# Reading the interface between a minibinder and an antitoxin protein

A single tryptophan marks the binding site on this target, an antitoxin Xre/MbcA/ParS-like toxin-binding domain-containing protein from Pseudomonadota. It sits in a helix, on a surface that mixes hydrophobic side chains with exposed backbone groups.

Target sequence: MEPHRAKLRSVQKLAEVVFGNSHAAQAWLSTPNTALGGCKPIDLCVTAQGAQHVRRVLRAIEFGGVV

Starting minibinder, 94 residues: MSEVAREVAELIELAERGNLLEFAERFAELVRRRGAPAVAEAAKEVVRRAPDPKKKLRQIIKYVRYVALQHPGDPEIAELLRALEEYERELEAQ

This is the structural model for those sequences.
């Protein structure tokens, strides 16, 4: 398994946990986000740095705080 | 149930069905139109009517955090979020 595909799966699983709803999680991954500079989360997961940023946003949704 | 509470409930259903872009736009507009105090009270009304109020509130807070991140610096959304988070602490303390 290529490393960027493993990071995307990890982000997908985290998003499903955070939203508690696979429809909302999938929609979030494909929706341009202001917190990500207007990028779709799924598009950032092609790099480790991008995936780490996406995870920080998901933690902010789950627990609160800044990104 | 109040008219604002019905609007909140409908928007939460939209988010749960995966229409997050439409949800974020319409929810932010609702907060701007009605004000944070009115929307906070409406959200609490929705929460009290849910089968599992603590779970529902946690879910709503996550959706509102998503809206806040889509509209950074919006003072009405920030105020709403603070009110809902305080309500969560109150429910968890009981």
């Amino acid at each position: 398994m290529e490393p960027h595909r493993a990071k995307l799966r990890s982000v997908q699983k985290l998003a499903e946990v955070v939203f508690g709803n696979s429809h909302a999680a999938q929609a979030w991954l494909s929706t341009p986000n202001t917190a990500l500079g207007g990028c779709k989360p799924i598009d950032l997961c092609v790099t480790a740095q991008g995936a780490q940023h996406v995870r920080r946003v998901l933690r902010a949704i789950e627990f609160g705080g800044v990104v | 149930m109040s008219e604002v509470a019905r609007e909140v409930a409908e928007l939460i259903e939209l988010a749960e069905r995966g229409n997050l872009l439409e949800f974020a736009e319409r929810f932010a507009e609702l907060v701007r139109r009605r004000g944070a105090p009115a929307v906070a009270e409406a959200a609490k009304e929705v929460v009290r009517r849910a089968p599992d109020p603590k779970k529902k509130l946690r879910q709503i807070i996550k959706y509102v955090r998503y809206v806040a991140l889509q509209h950074p610096g919006d003072p009405e959304i920030a105020e709403l979020l603070r009110a809902l988070e305080e309500y969560e602490r109150e429910l968890e303390a009981q």

All structures and binding effects described here are inferred by computation, not observed in experiments. Each variant is made from, and compared with, the best design so far, called the incumbent.

## The binder's short loop and fourth helix

The first variant is Gly18→Ile/Gln70→Asn. Binder Gly18, in a loop, grazes target His23, Ala24 and Ala27, while Gln70, on helix 4, hydrogen-bonds to the backbone of target Pro32 and Thr34 and rests against Asn33. The pair scores far below the starting design. No reliable bound arrangement emerges, and the two mutations' effects cannot be separated.

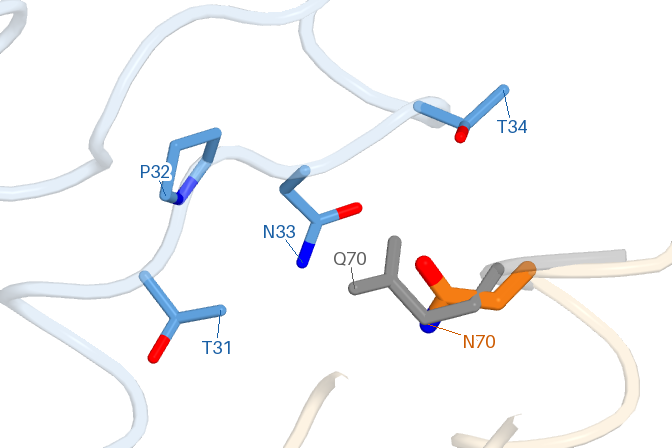
Gln70→Asn beside target Thr31 to Thr34, with the old side chain gray, the new one orange and target residues blue. The close-ups each come from a single predicted structure, whose polar contacts are dashed; the discussion ignores those that don't recur across predictions.

Gly18→Met changes only the loop glycine that skims the target helix. Predicted affinity falls steeply. Methionine lies against target His23, and binder Glu16 loses its backbone hydrogen bond to target Asn21, but these small changes do not explain so large a penalty.

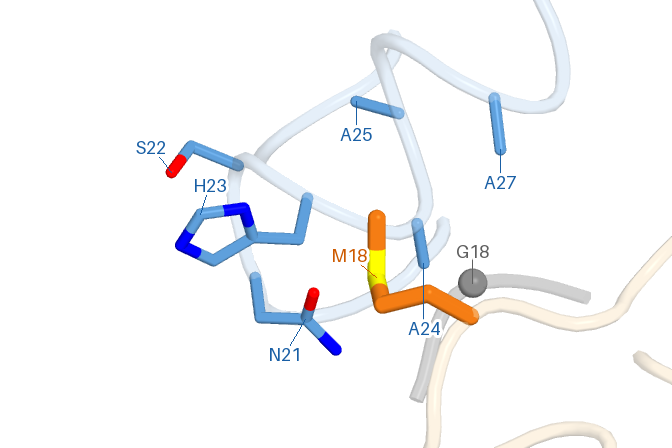
Gly18→Met near target Asn21, His23, Ala24 and Ala27.

Tyr63→Leu/Leu69→Phe alters helix 4, where Tyr63 contacts target Phe19 and Leu69 contacts target Ile61 and Val67. This variant ranks much lower. Phe69 adds contacts with target Ala35 and Ala60, but Leu63 finds no stable partner and binder Leu20 leaves target Ala27. Either mutation could be responsible.

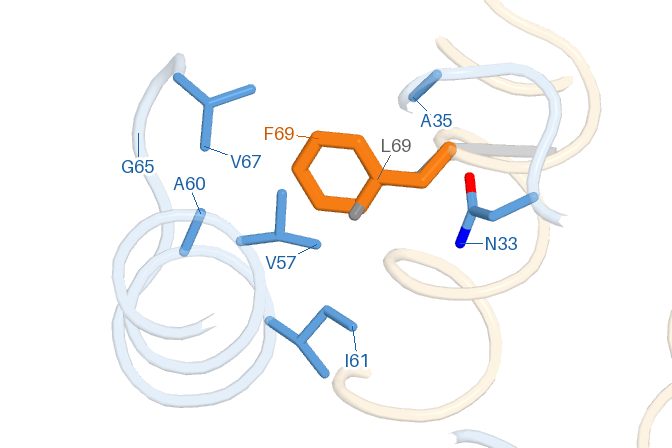
Leu69→Phe among target Ala35, Ala60, Ile61 and Val67.

Gly18→Glu puts a charge where glycine brushes target His23, Ala24 and Ala27. It is predicted to be tolerated, with no clear gain, so the starting design stays. Glutamate only grazes Ala27. The bond from binder Glu16 to target Asn21 disappears here too, so neither that loss nor the removal of glycine seems sufficient to explain methionine's penalty.

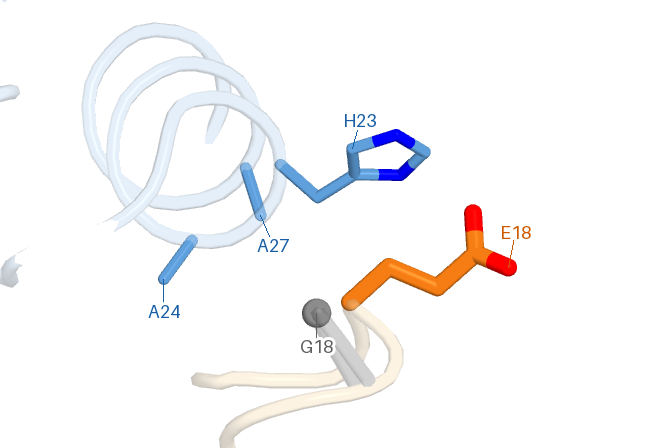
Gly18→Glu beside target His23, Ala24 and Ala27.

## Around target Val17 to Asn21

Glu16→Leu replaces the helix 1 residue whose backbone bonds to target Asn21. The modelled interaction gets stronger, and this variant becomes the incumbent. The backbone bond persists, binder Tyr63 gains a hydrogen bond to the backbone of target Phe19, and binder Lys62 loses contact with target Ile61. An uncharged side chain may let this edge of the interface settle more favorably.

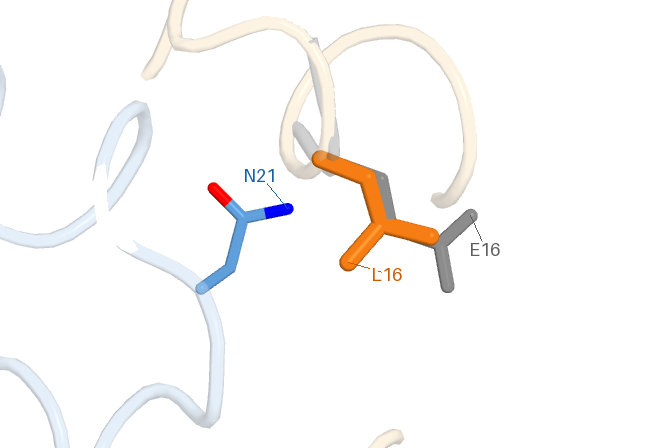
Glu16→Leu next to target Asn21.

Lys55→Glu/Lys62→Arg changes two lysines of helix 4. Lys55 has no persistent target contact, whereas Lys62 bonds to the backbone of target Val18 and touches Glu62. Predicted affinity rises, and both mutations are carried forward. Arg62 bonds to the backbones of target Val17 and Val18 and lies against Val18, Ile61 and Glu62, while binder Tyr66 gains contact with target Phe19. Arginine's ability to bridge neighboring carbonyls is a plausible cause, though Glu55 may contribute.

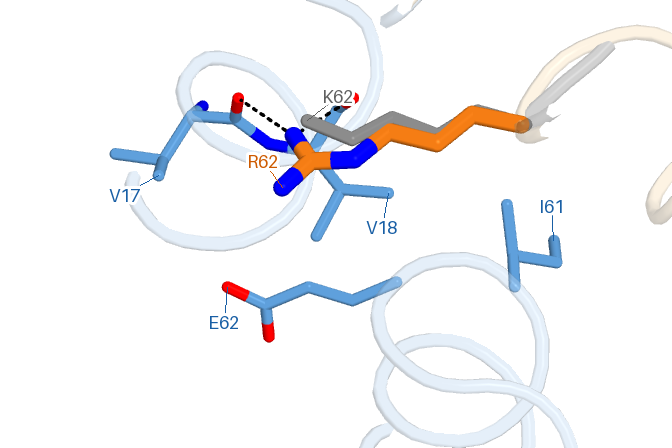
Lys62→Arg with target Val17, Val18, Ile61 and Glu62.

Next comes Leu16→His/Tyr63→Ile. In the incumbent, Leu16 both bonds to and leans on target Asn21, and Tyr63 engages target Phe19 and Ala24. The variant scores below the incumbent. Both new residues make only glancing contacts, and binder Leu20 and Tyr66 also lose Phe19. Looser packing around that ring may explain the decline, but neither mutation is isolated.

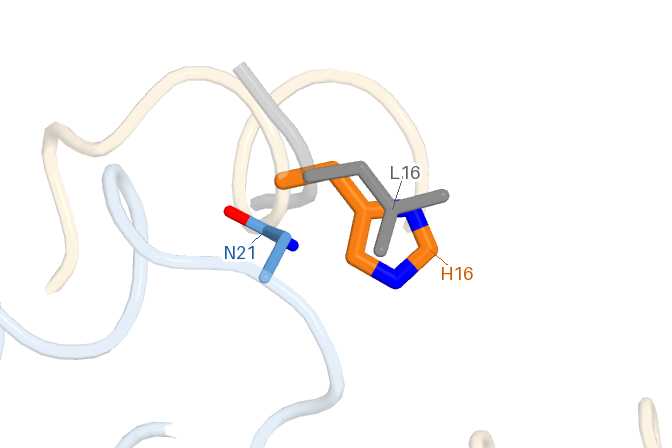
Leu16→His next to target Asn21.

## The surface of target Phe19, Trp28 and Ile61

Tyr66→Asn exchanges the binder ring that meets target Phe19 and Trp28 for a small amide. The mutation is predicted to be severely damaging. The binder can no longer be placed with confidence, suggesting that this aromatic cluster helps anchor the complex.

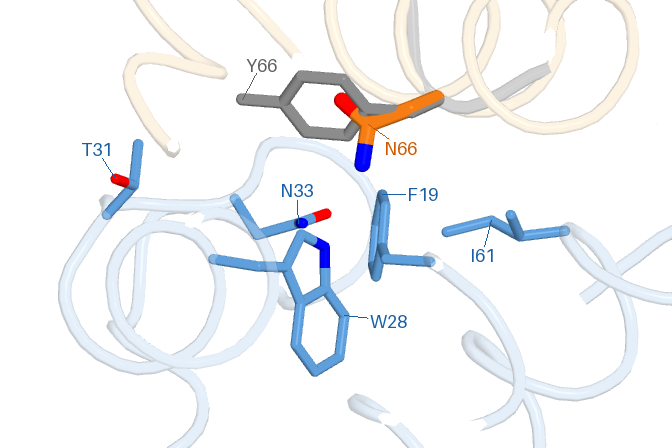
Tyr66→Asn, laid onto the earlier design's pose, near target Phe19, Trp28 and Ile61.

In Ala15→His/Arg62→Asp, the binder's alanine lightly touches target Ala24 and its arginine bridges the backbones of target Val17 and Val18. The variant ranks far lower, and modelling yields no dependable complex. Aspartate cannot donate arginine's hydrogen bonds and may repel target Glu62, although crowding by histidine is also possible.

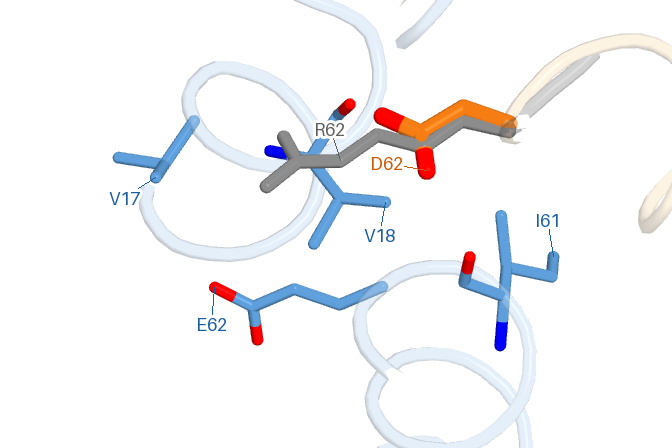
Arg62→Asp, laid onto the earlier design's pose, with target Val17, Val18, Ile61 and Glu62.

Leu69→Phe now appears alone, replacing a leucine that rests on target Ile61. The modelled interaction gets much weaker. The ring reaches target Val57 and Ala60 as well as Ile61, but binder Leu20 loses target Ala27, Leu21 loses target Thr31, and Arg62 loses its bond to target Val17. The extra bulk probably shifts the binder, so that local gains cost contacts elsewhere.

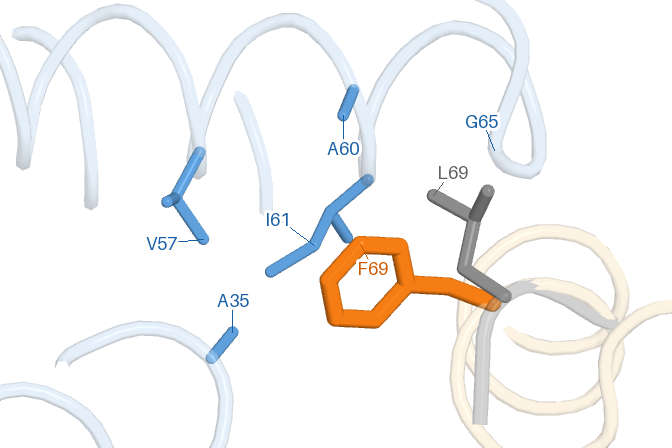
Leu69→Phe, with the old binder laid onto the new pose, near target Val57, Ala60 and Ile61.

Leu16→Tyr/Tyr63→Ser enlarges the binder residue beside target Asn21 and shrinks the one against target Phe19 and Ala24. Predicted affinity falls sharply. Tyr16 keeps leucine's contacts, whereas Ser63 makes no lasting ones, and binder Leu20 and Tyr66 again part from Phe19. This pattern points toward position 63 without proving it.

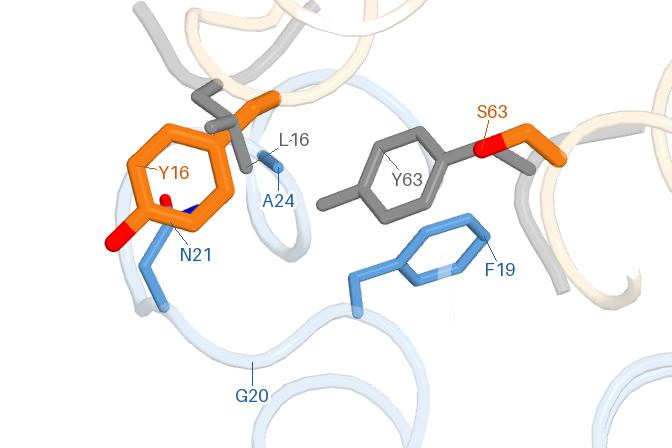
Leu16→Tyr/Tyr63→Ser around target Phe19, Gly20, Asn21 and Ala24.

## The target loop from Thr31 to Ala35

Gly18→Ala/Gln70→Phe adds a methyl group near target Ala24 and replaces the glutamine that bonds to the backbone of target Pro32 and Thr34. It scores far below the incumbent, with no trustworthy binding geometry. Phenylalanine's side chain cannot form those bonds, a possible cause, but the alanine may also matter.

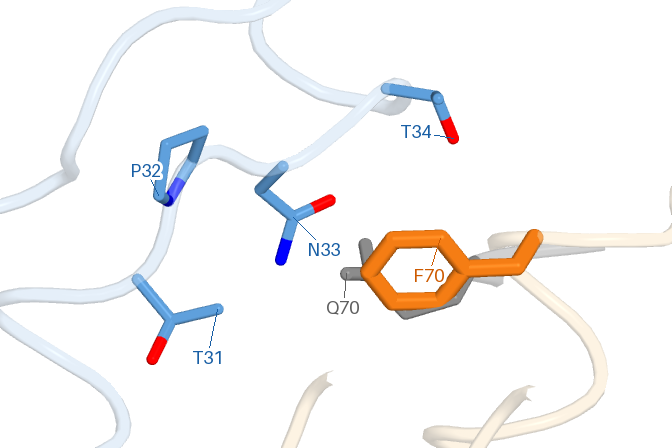
Gln70→Phe beside target Thr31 to Thr34.

Tyr66→Glu puts a carboxylate in place of the ring touching target Phe19 and Trp28. The variant ranks lower. Glu66 hydrogen-bonds to target Trp28 and Asn33 and contacts Trp28 and Ile61, but not Phe19, and binder Gln70 rearranges its bonds to the loop. Being longer than asparagine, glutamate may reach polar partners that partly compensate for the missing ring.

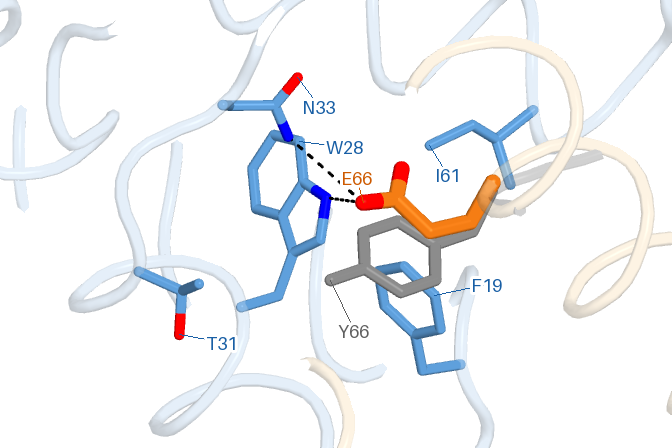
Tyr66→Glu among target Phe19, Trp28, Asn33 and Ile61.

Leu69→Tyr/Gln70→Trp installs large aromatics where the binder meets target Ile61 and the backbone of Pro32 and Thr34. The combination is predicted to be highly damaging. No convincing docked structure results, so crowding and lost hydrogen bonds remain only candidate explanations.

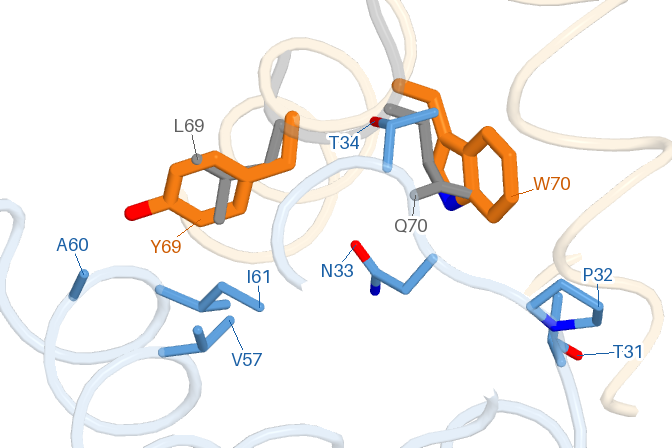
Leu69→Tyr/Gln70→Trp near target Pro32, Thr34, Val57 and Ile61.

## Helix 4 against target Val18 and Phe19

Arg62→Ile substitutes a branched hydrocarbon for the residue bonded to the backbones of target Val17 and Val18. Predicted affinity is about unchanged, and the incumbent keeps arginine. Ile62 gives up those bonds but nestles against target Val18, Phe19, Ile61 and Glu62, while binder Arg58 gains a bond to the backbone of target Glu62. Packing and a substitute donor apparently offset the loss.

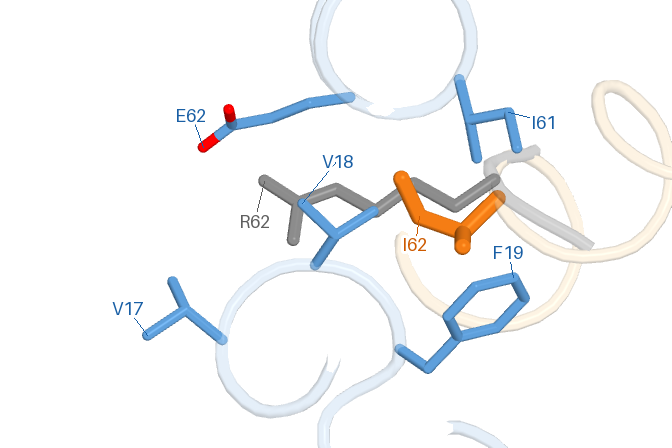
Arg62→Ile with target Val17, Val18, Phe19, Ile61 and Glu62.

Tyr63→Ser, on its own, replaces the side chain that contacts target Phe19 and Ala24 and bonds to the Phe19 backbone. The modelled interaction gets far weaker. Serine holds no steady contact, binder Leu16 loses its bond to target Asn21, and binder Leu20 leaves Phe19 and Ala24. This mutation alone thus suffices for a large penalty, probably because tyrosine also helps seat its neighbors.

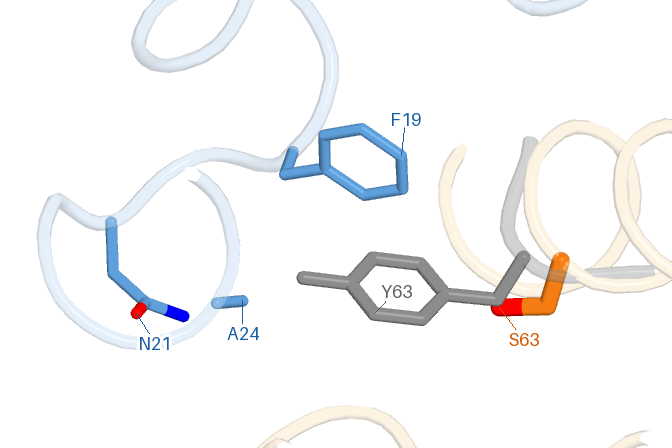
Tyr63→Ser near target Phe19, Asn21 and Ala24.

## The interface as a whole

The best design overall carries Glu16→Leu/Lys55→Glu/Lys62→Arg. It ranks higher than the start, and its interface is predicted with confidence.

Final sequence: MSEVAREVAELIELALRGNLLEFAERFAELVRRRGAPAVAEAAKEVVRRAPDPKEKLRQIIRYVRYVALQHPGDPEIAELLRALEEYERELEAQ

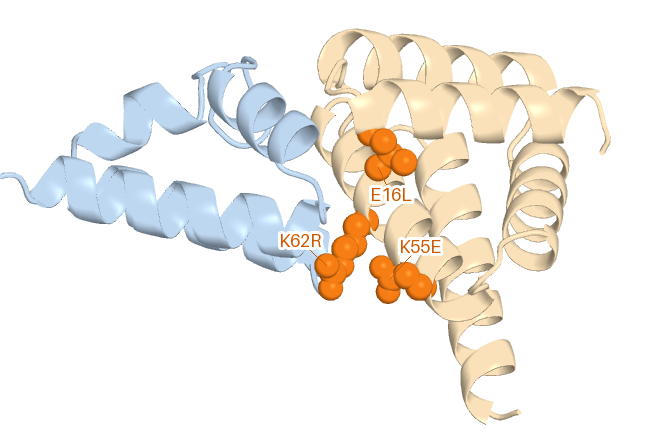
The final complex, with the target pale blue, the binder pale orange and side chains that differ from the start as orange spheres.

The predictions favor a binder that covers target Phe19 and Trp28 with tyrosines at 63 and 66, supported by Leu20. At binder position 62 they favor arginine, introduced together with Glu55, or about equally isoleucine. Leucine is preferred to glutamate at 16, and to phenylalanine at 69 against target Ile61. Binder Arg65 and Gln70 supply hydrogen bonds to the target backbone, although Arg65 is never mutated and Gln70 never alone.

The predictions disfavor smaller, nonaromatic residues at binder positions 63 and 66, an aromatic ring at 69, and methionine at 18, where glycine or glutamate serves. Aspartate at 62 and replacements for Gln70 also look risky, on the weaker evidence of paired mutations.